# Mutating an antibody against a YdhG-like protein

The target is a YdhG-like domain-containing protein from Micromonosporaceae: MADLHAHRPADVDRFLAELNHPFKAEVVALRAIITGVDVRITEQIKWKAPSFSRGAYIATFNLRDRKRVHLVFHNPHLATIDSPLLEGAWPDRRMAYFADLTDVEAKRAELERVVAEIIRRSEAA

The starting binder is an antibody Fv, with heavy-chain and light-chain variable domains: VH: EVQLVQSGAEVKKPGESLKISCKGSGYSFTSYWTGWVRQMPGKGLEWMGIILMKYDITRYSPSFQGQVTISADKSITTAYLQWSSLKASDTAMYYCARGLGKPSLYFAYWGQGTLVTVSS VL: DIVMTQTPLSSPVTLGQPASISCRSSQSLSGYIGSNLLSWLQQRPGQPPRLLIYKASTRASGVPDRFSGSGAGTDFTLKISRVEAEDVGVYYCMQLLKSPITFGGGTKVEIK

The site is mostly helical. The heavy chain covers target residues from D13 to A32 and reaches L101, E105 and R108. The light chain meets the target's P84–L85 loop and the helical stretch from T102 to E110.

Numbering is sequential along each chain, and residues without a chain label belong to the target. All structures and binding outcomes here are computational estimates, and none has been measured.

## Round 1: Heavy-chain S104H, light-chain Y32F

Heavy-chain S104, in CDR-H3, grazes E105 and R108. Light-chain Y32, in CDR-L1, lies against P84, L85, K107 and E110 and hydrogen-bonds to the P84–L85 backbone.

I'd call this pair neutral for predicted binding, so the start remains the running best. Histidine gains a hydrogen bond to R108, while phenylalanine keeps the packing without tyrosine's bonds. Either those bonds matter little or the changes offset each other.

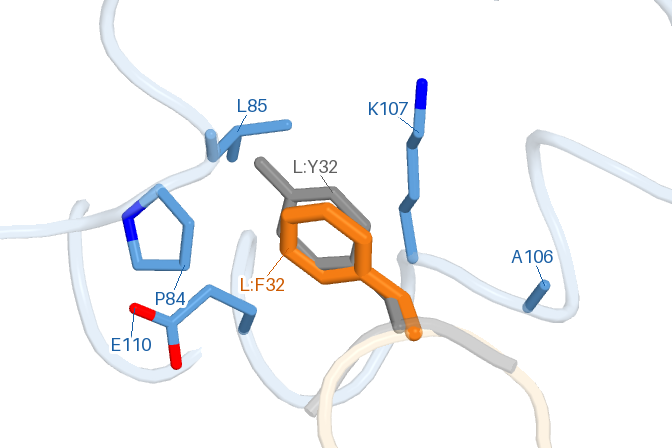
Light-chain Y32F beside P84, L85, K107 and E110, with the old side chain gray, the new one orange and target residues blue. These views use one predicted model apiece and draw its polar contacts as dashes; some don't hold up in repeat predictions, and the text doesn't count them.

## Round 2: Heavy-chain S104N, light-chain S99N

Heavy-chain S104 sits at the fringe of E105 and R108, and light-chain S99, in CDR-L3, makes a backbone hydrogen bond to T102.

The binder with both asparagines is a comparable predicted hit to the running best, which stays. Both touch the target only lightly, and the T102 bond disappears. New hydrogen bonds elsewhere, including one from heavy-chain Y106 to E105, may compensate.

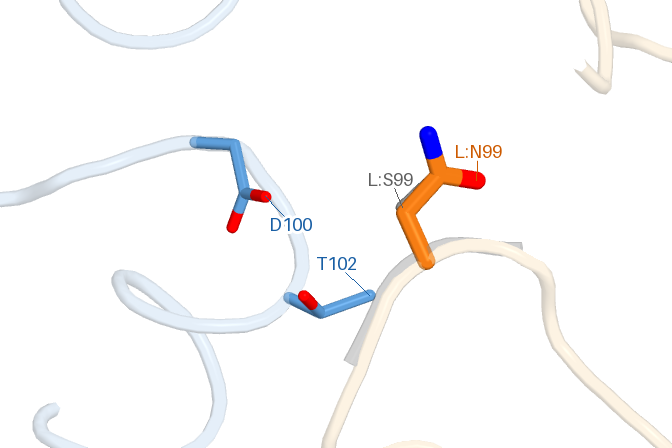
Light-chain S99N beside D100 and T102.

## Round 3: Heavy-chain I57W, light-chain S35V

Heavy-chain I57, in CDR-H2, rests on K24, A25 and V28. Light-chain S35 has no consistent target contact.

Following these mutations, the complex is predicted to be far less stable, and both are dropped. No reliable binding arrangement emerges. Tryptophan may be too bulky against this helix, though valine could also contribute.

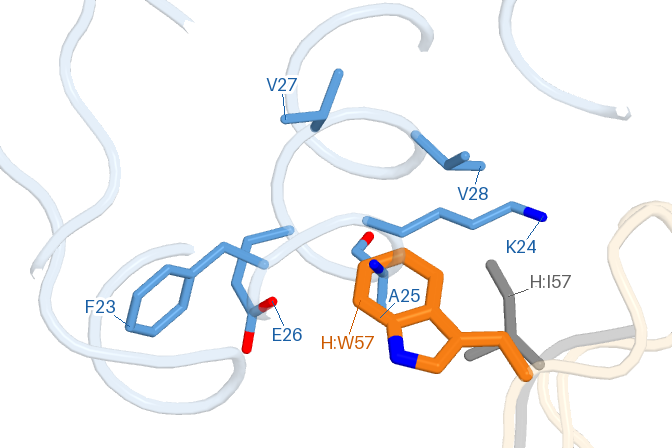
Heavy-chain I57W laid onto the earlier pose, near K24, A25 and V28.

## Round 4: Heavy-chain Y55K and Y106R

Heavy-chain Y55 lies against D13, L16 and V28, hydrogen-bonds to D13 and R31, and makes a backbone bond to K24. Heavy-chain Y106 leans on E105.

I'd call this pair a loser by a wide margin for predicted binding, so the start stays. The antibody cannot be placed with confidence. Flexible, charged side chains probably replace the rings' packing poorly, even with acidic partners nearby.

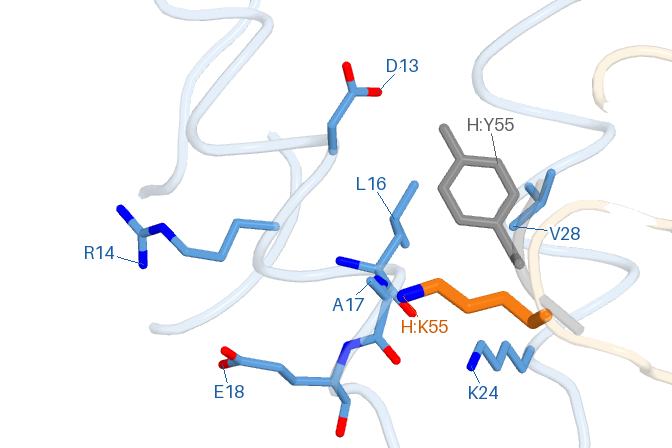
Heavy-chain Y55K laid onto the earlier pose, near D13, L16 and V28.

## Round 5: Light-chain Y32L and I33S

Light-chain Y32 bonds to the P84–L85 backbone, while its neighbor, light-chain I33, touches P84 and E110.

The binder with these mutations is a far stronger predicted hit and becomes the running best. Leucine retains the packing against P84, L85, K107 and E110, and its backbone now hydrogen-bonds to that of A106. Serine stays against E110. Smaller side chains may let CDR-L1 settle more comfortably, though neither mutation can take sole credit.

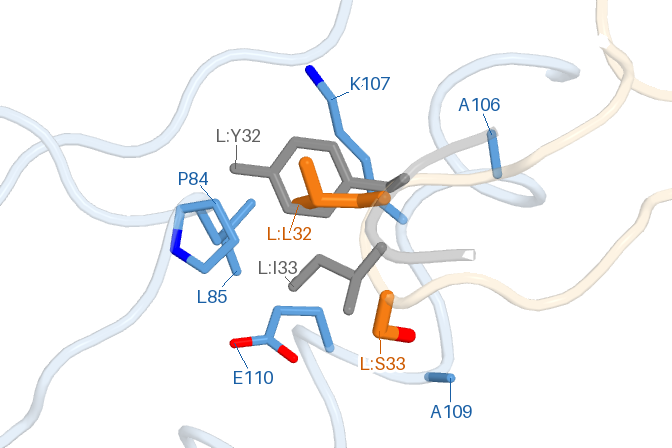
Light-chain Y32L and I33S beside P84, L85, A106 and E110.

## Round 6: Heavy-chain W33N and P103E

Heavy-chain W33, in CDR-H1, covers A25 and L101. Heavy-chain P103, in CDR-H3, meets A29 and A32 and makes a backbone hydrogen bond to R108.

Following these mutations, the modelled complex is far less stable, and neither is kept. With no dependable structure to inspect, my inference is that polar side chains suit this nonpolar patch badly.

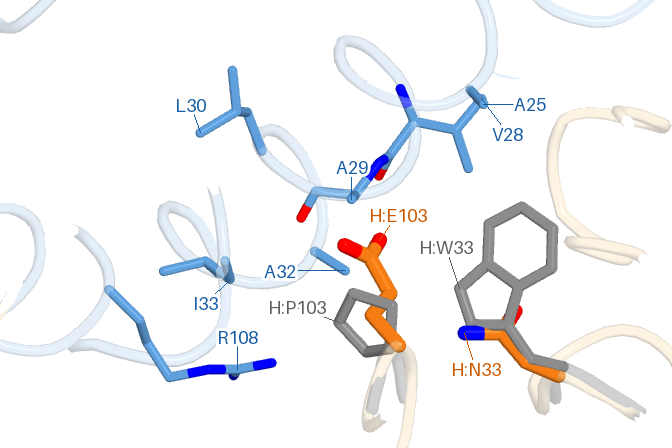
Heavy-chain P103E and W33N laid onto the earlier pose, near A25, A29, A32 and R108.

## Round 7: Heavy-chain K54R and Y55K

Heavy-chain K54 forms a salt bridge with D13, and heavy-chain Y55 lies across D13, L16, A17 and V28.

I'd call this pair a big loser for predicted binding, and the running best holds. The binding geometry is uncertain. Arginine preserves the charge, so suspicion falls on heavy-chain Y55K, shared with round 4 but untested alone.

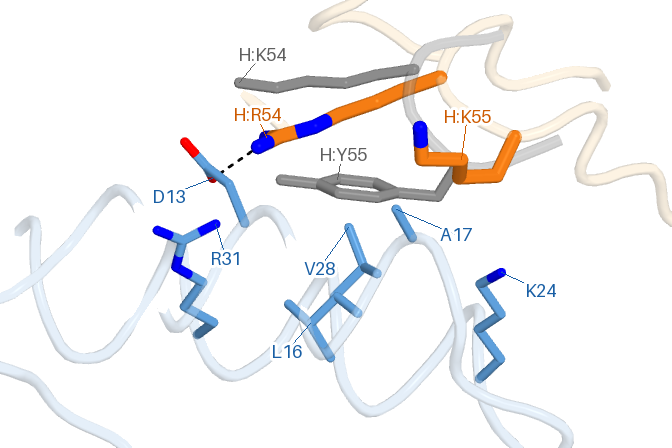
Heavy-chain Y55K and K54R beside D13, L16, V28 and R31.

## Round 8: Heavy-chain Y55F and P103F

Heavy-chain Y55 offers its hydroxyl to D13 and R31, while heavy-chain P103 sits on A29 and A32.

The binder with both phenylalanines is a comparable predicted hit and is not carried forward. Heavy-chain F55 keeps the ring's packing without the hydroxyl bonds. Heavy-chain F103 meets V28 and A32 but loses the backbone bond to R108. At heavy-chain position 55, the ring seems to matter more than the hydroxyl.

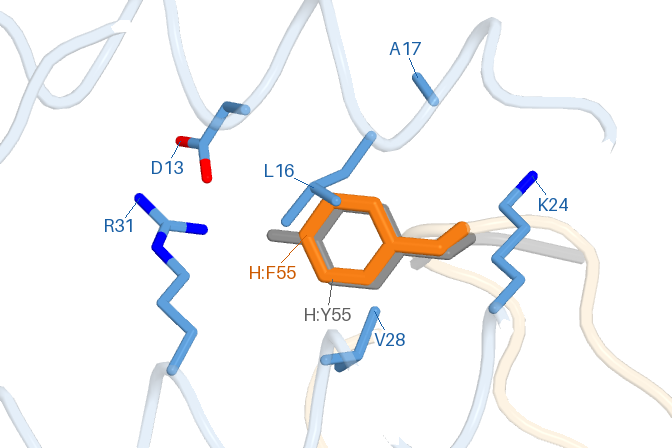
Heavy-chain Y55F beside D13, L16, A17, V28 and R31.

## Round 9: Light-chain L32Y and L37Y

Light-chain L32 nestles against the P84–L85 loop and shares a backbone bond with A106. Light-chain L37 touches E105 and A106.

Following these mutations, the complex is expected to be far less stable, so both leucines stay. The tyrosines hydrogen-bond to target backbone at P84, L85, E105 and A106, yet the earlier A106 bond goes, as does the packing of light-chain S33 against E110. Added hydrogen bonds apparently cannot make up for a poorer loop fit.

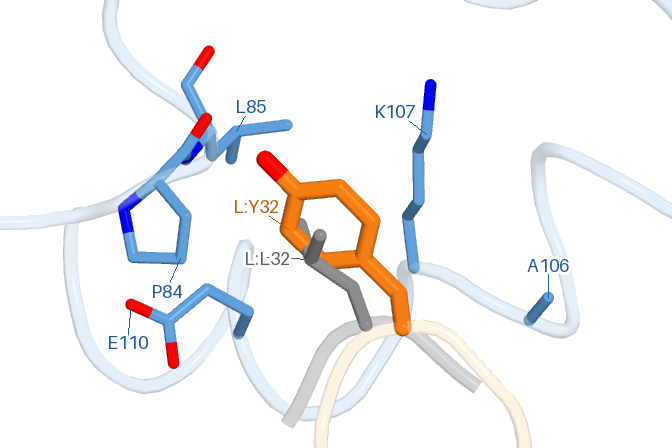
Light-chain L32Y beside P84, L85, A106 and E110.

## Round 10: Heavy-chain P103A, light-chain L97R

Heavy-chain P103 contacts A29, A32 and R108. Light-chain L97, in CDR-L3, now only brushes T102, D103 and A106.

I'd call this pair a winner for predicted binding, and it becomes the running best. Alanine keeps the A29 contact and the backbone bond to R108, while arginine settles against A106 without forming a salt bridge. The gain could reflect a less constrained CDR-H3, the added packing, or both.

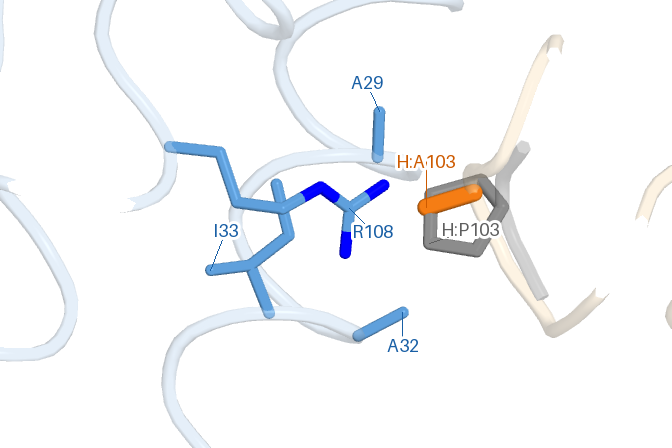
Heavy-chain P103A beside A29, A32 and R108.

## Round 11: Heavy-chain L52I and Y55F

Heavy-chain L52 just reaches V28. Nearby, heavy-chain Y55 hydrogen-bonds to D13, R31 and K24.

The binder with these mutations is a stronger predicted hit and takes over as the running best. Isoleucine rests on A25, and phenylalanine covers D13, L16, A17 and V28 with none of those bonds. Heavy-chain W33 shifts from A25 to A29. Better overall packing may outweigh both the lost bonds and a new, potentially repulsive approach of heavy-chain K54 to R31.

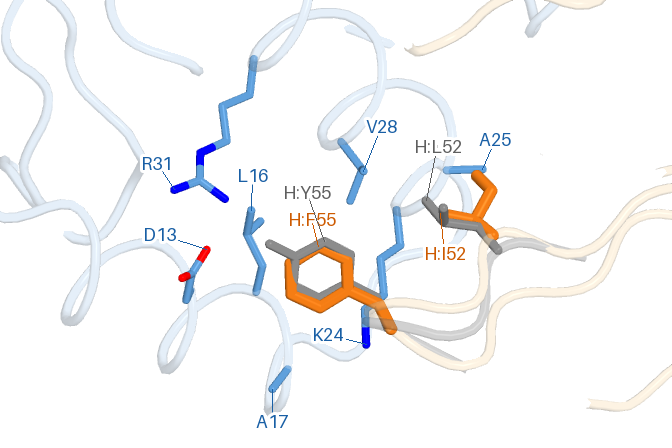
Heavy-chain Y55F and L52I beside D13, L16, A25 and V28.

## Round 12: Heavy-chain A103L, light-chain L96R

Heavy-chain A103 touches A29 and makes the backbone bond to R108. Light-chain L96 skims T102.

Following these mutations, the computed complex is far less stable, and both are discarded. Leucine moves to V28, giving up A29 and R108, and arginine lies against E105. Heavy-chain W33 and I52 also lose packing. That disruption may explain the drop better than size alone, since round 8 tolerates phenylalanine at heavy-chain position 103.

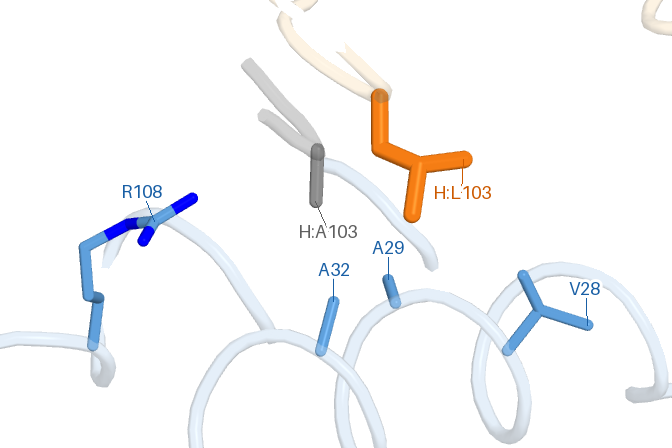
Heavy-chain A103L beside V28, A29, A32 and R108.

## Round 13: Heavy-chain R59Y, light-chain S33Y

Heavy-chain R59 forms a salt bridge with E26, bonds to the P22 backbone and touches A25. Light-chain S33 now hydrogen-bonds to E110.

I'd call this pair a loser for predicted binding, leaving the running best unchanged. Heavy-chain Y59 leans on L101 and light-chain Y33 on E110. That packing probably fails to repay the lost polar interactions.

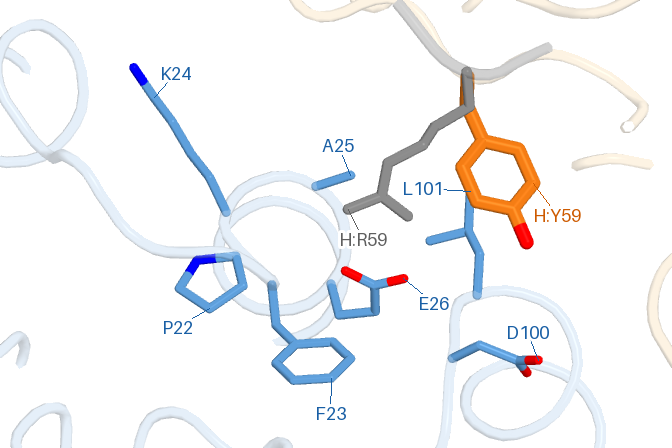
Heavy-chain R59Y beside P22, A25, E26 and L101.

## Round 14: Heavy-chain K102Q, light-chain S33N

Heavy-chain K102 makes only glancing contact with R108, while light-chain S33 bonds to E110.

The binder with these mutations is a comparable predicted hit, so the running best stays. Glutamine remains peripheral, and asparagine touches E110 without the hydrogen bond. This suggests that bond is dispensable, pointing to the lost arginine or the tyrosines' bulk in round 13.

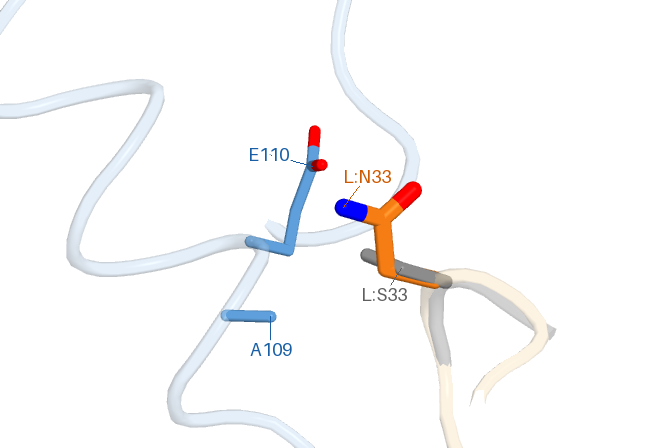
Light-chain S33N beside A109 and E110.

## Round 15: Light-chain G31P and L37V

Light-chain G31 grazes A106, and light-chain L37 rests on E105 and A106.

Following these mutations, the modelled complex is about equally stable, and neither is adopted. Proline and valine both contact A106. Light-chain L32 loses its backbone bond there, while CDR-H3 gains bonds to E105 and R108, plausibly an even trade.

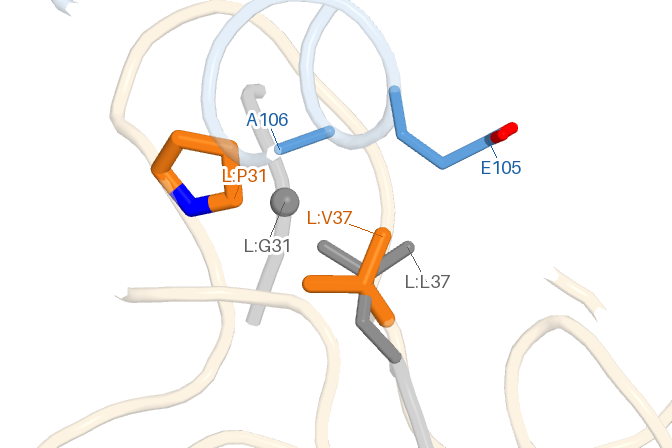
Light-chain L37V and G31P beside E105 and A106.

## Round 16: Heavy-chain W33F and F55Y

Heavy-chain W33 spans A29 and L101, and heavy-chain F55 covers D13, L16, A17 and V28.

I'd call this pair neutral for predicted binding, and the running best stands. Phenylalanine keeps the L101 contact, while tyrosine regains a hydrogen bond to R31. Both positions appear to accept a related aromatic ring.

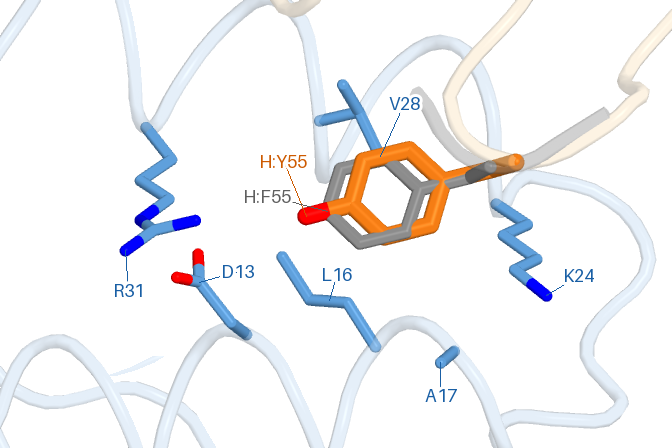
Heavy-chain F55Y beside L16, A17, V28 and R31.

## What this target wants

The best design overall comes from round 11 and is predicted to bind far better than the start. It carries heavy-chain L52I, Y55F and P103A with light-chain Y32L, I33S and L97R: VH: EVQLVQSGAEVKKPGESLKISCKGSGYSFTSYWTGWVRQMPGKGLEWMGIIIMKFDITRYSPSFQGQVTISADKSITTAYLQWSSLKASDTAMYYCARGLGKASLYFAYWGQGTLVTVSS VL: DIVMTQTPLSSPVTLGQPASISCRSSQSLSGLSGSNLLSWLQQRPGQPPRLLIYKASTRASGVPDRFSGSGAGTDFTLKISRVEAEDVGVYYCMQLRKSPITFGGGTKVEIK

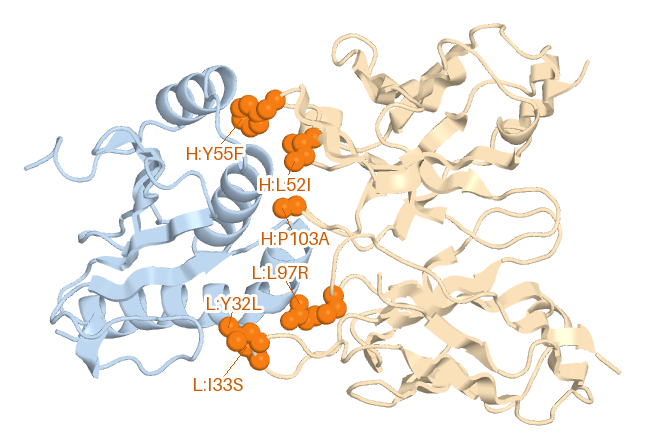
The final complex, with the target pale blue, the binder pale orange and side chains that differ from the start as orange spheres.

On the heavy chain, the predictions favor aromatic rings at position 33, against L101, and position 55, against L16, A17 and V28. Isoleucines at heavy-chain positions 52 and 57 cover A25, and heavy-chain A103 fits against A29 while keeping its backbone bond to R108. Heavy-chain K54 and R59 flank this nonpolar surface with salt bridges to D13 and E26.

On the light chain, the predictions favor leucine at position 32 against the P84–L85 loop, a small polar residue at 33 beside E110, and an aliphatic residue at 37. Light-chain R97 adds packing against A106, and light-chain S99 makes a backbone bond to T102.

Because the mutations come in pairs, these individual preferences are inferences. The predictions argue against replacing the heavy-chain contact rings with polar or charged side chains, giving up heavy-chain R59, or combining heavy-chain A103L with light-chain L96R. They also disfavor large rings at heavy-chain position 57 and crowding CDR-L1 with tyrosines. On this surface, a good fit appears to count for more than extra hydrogen bonds.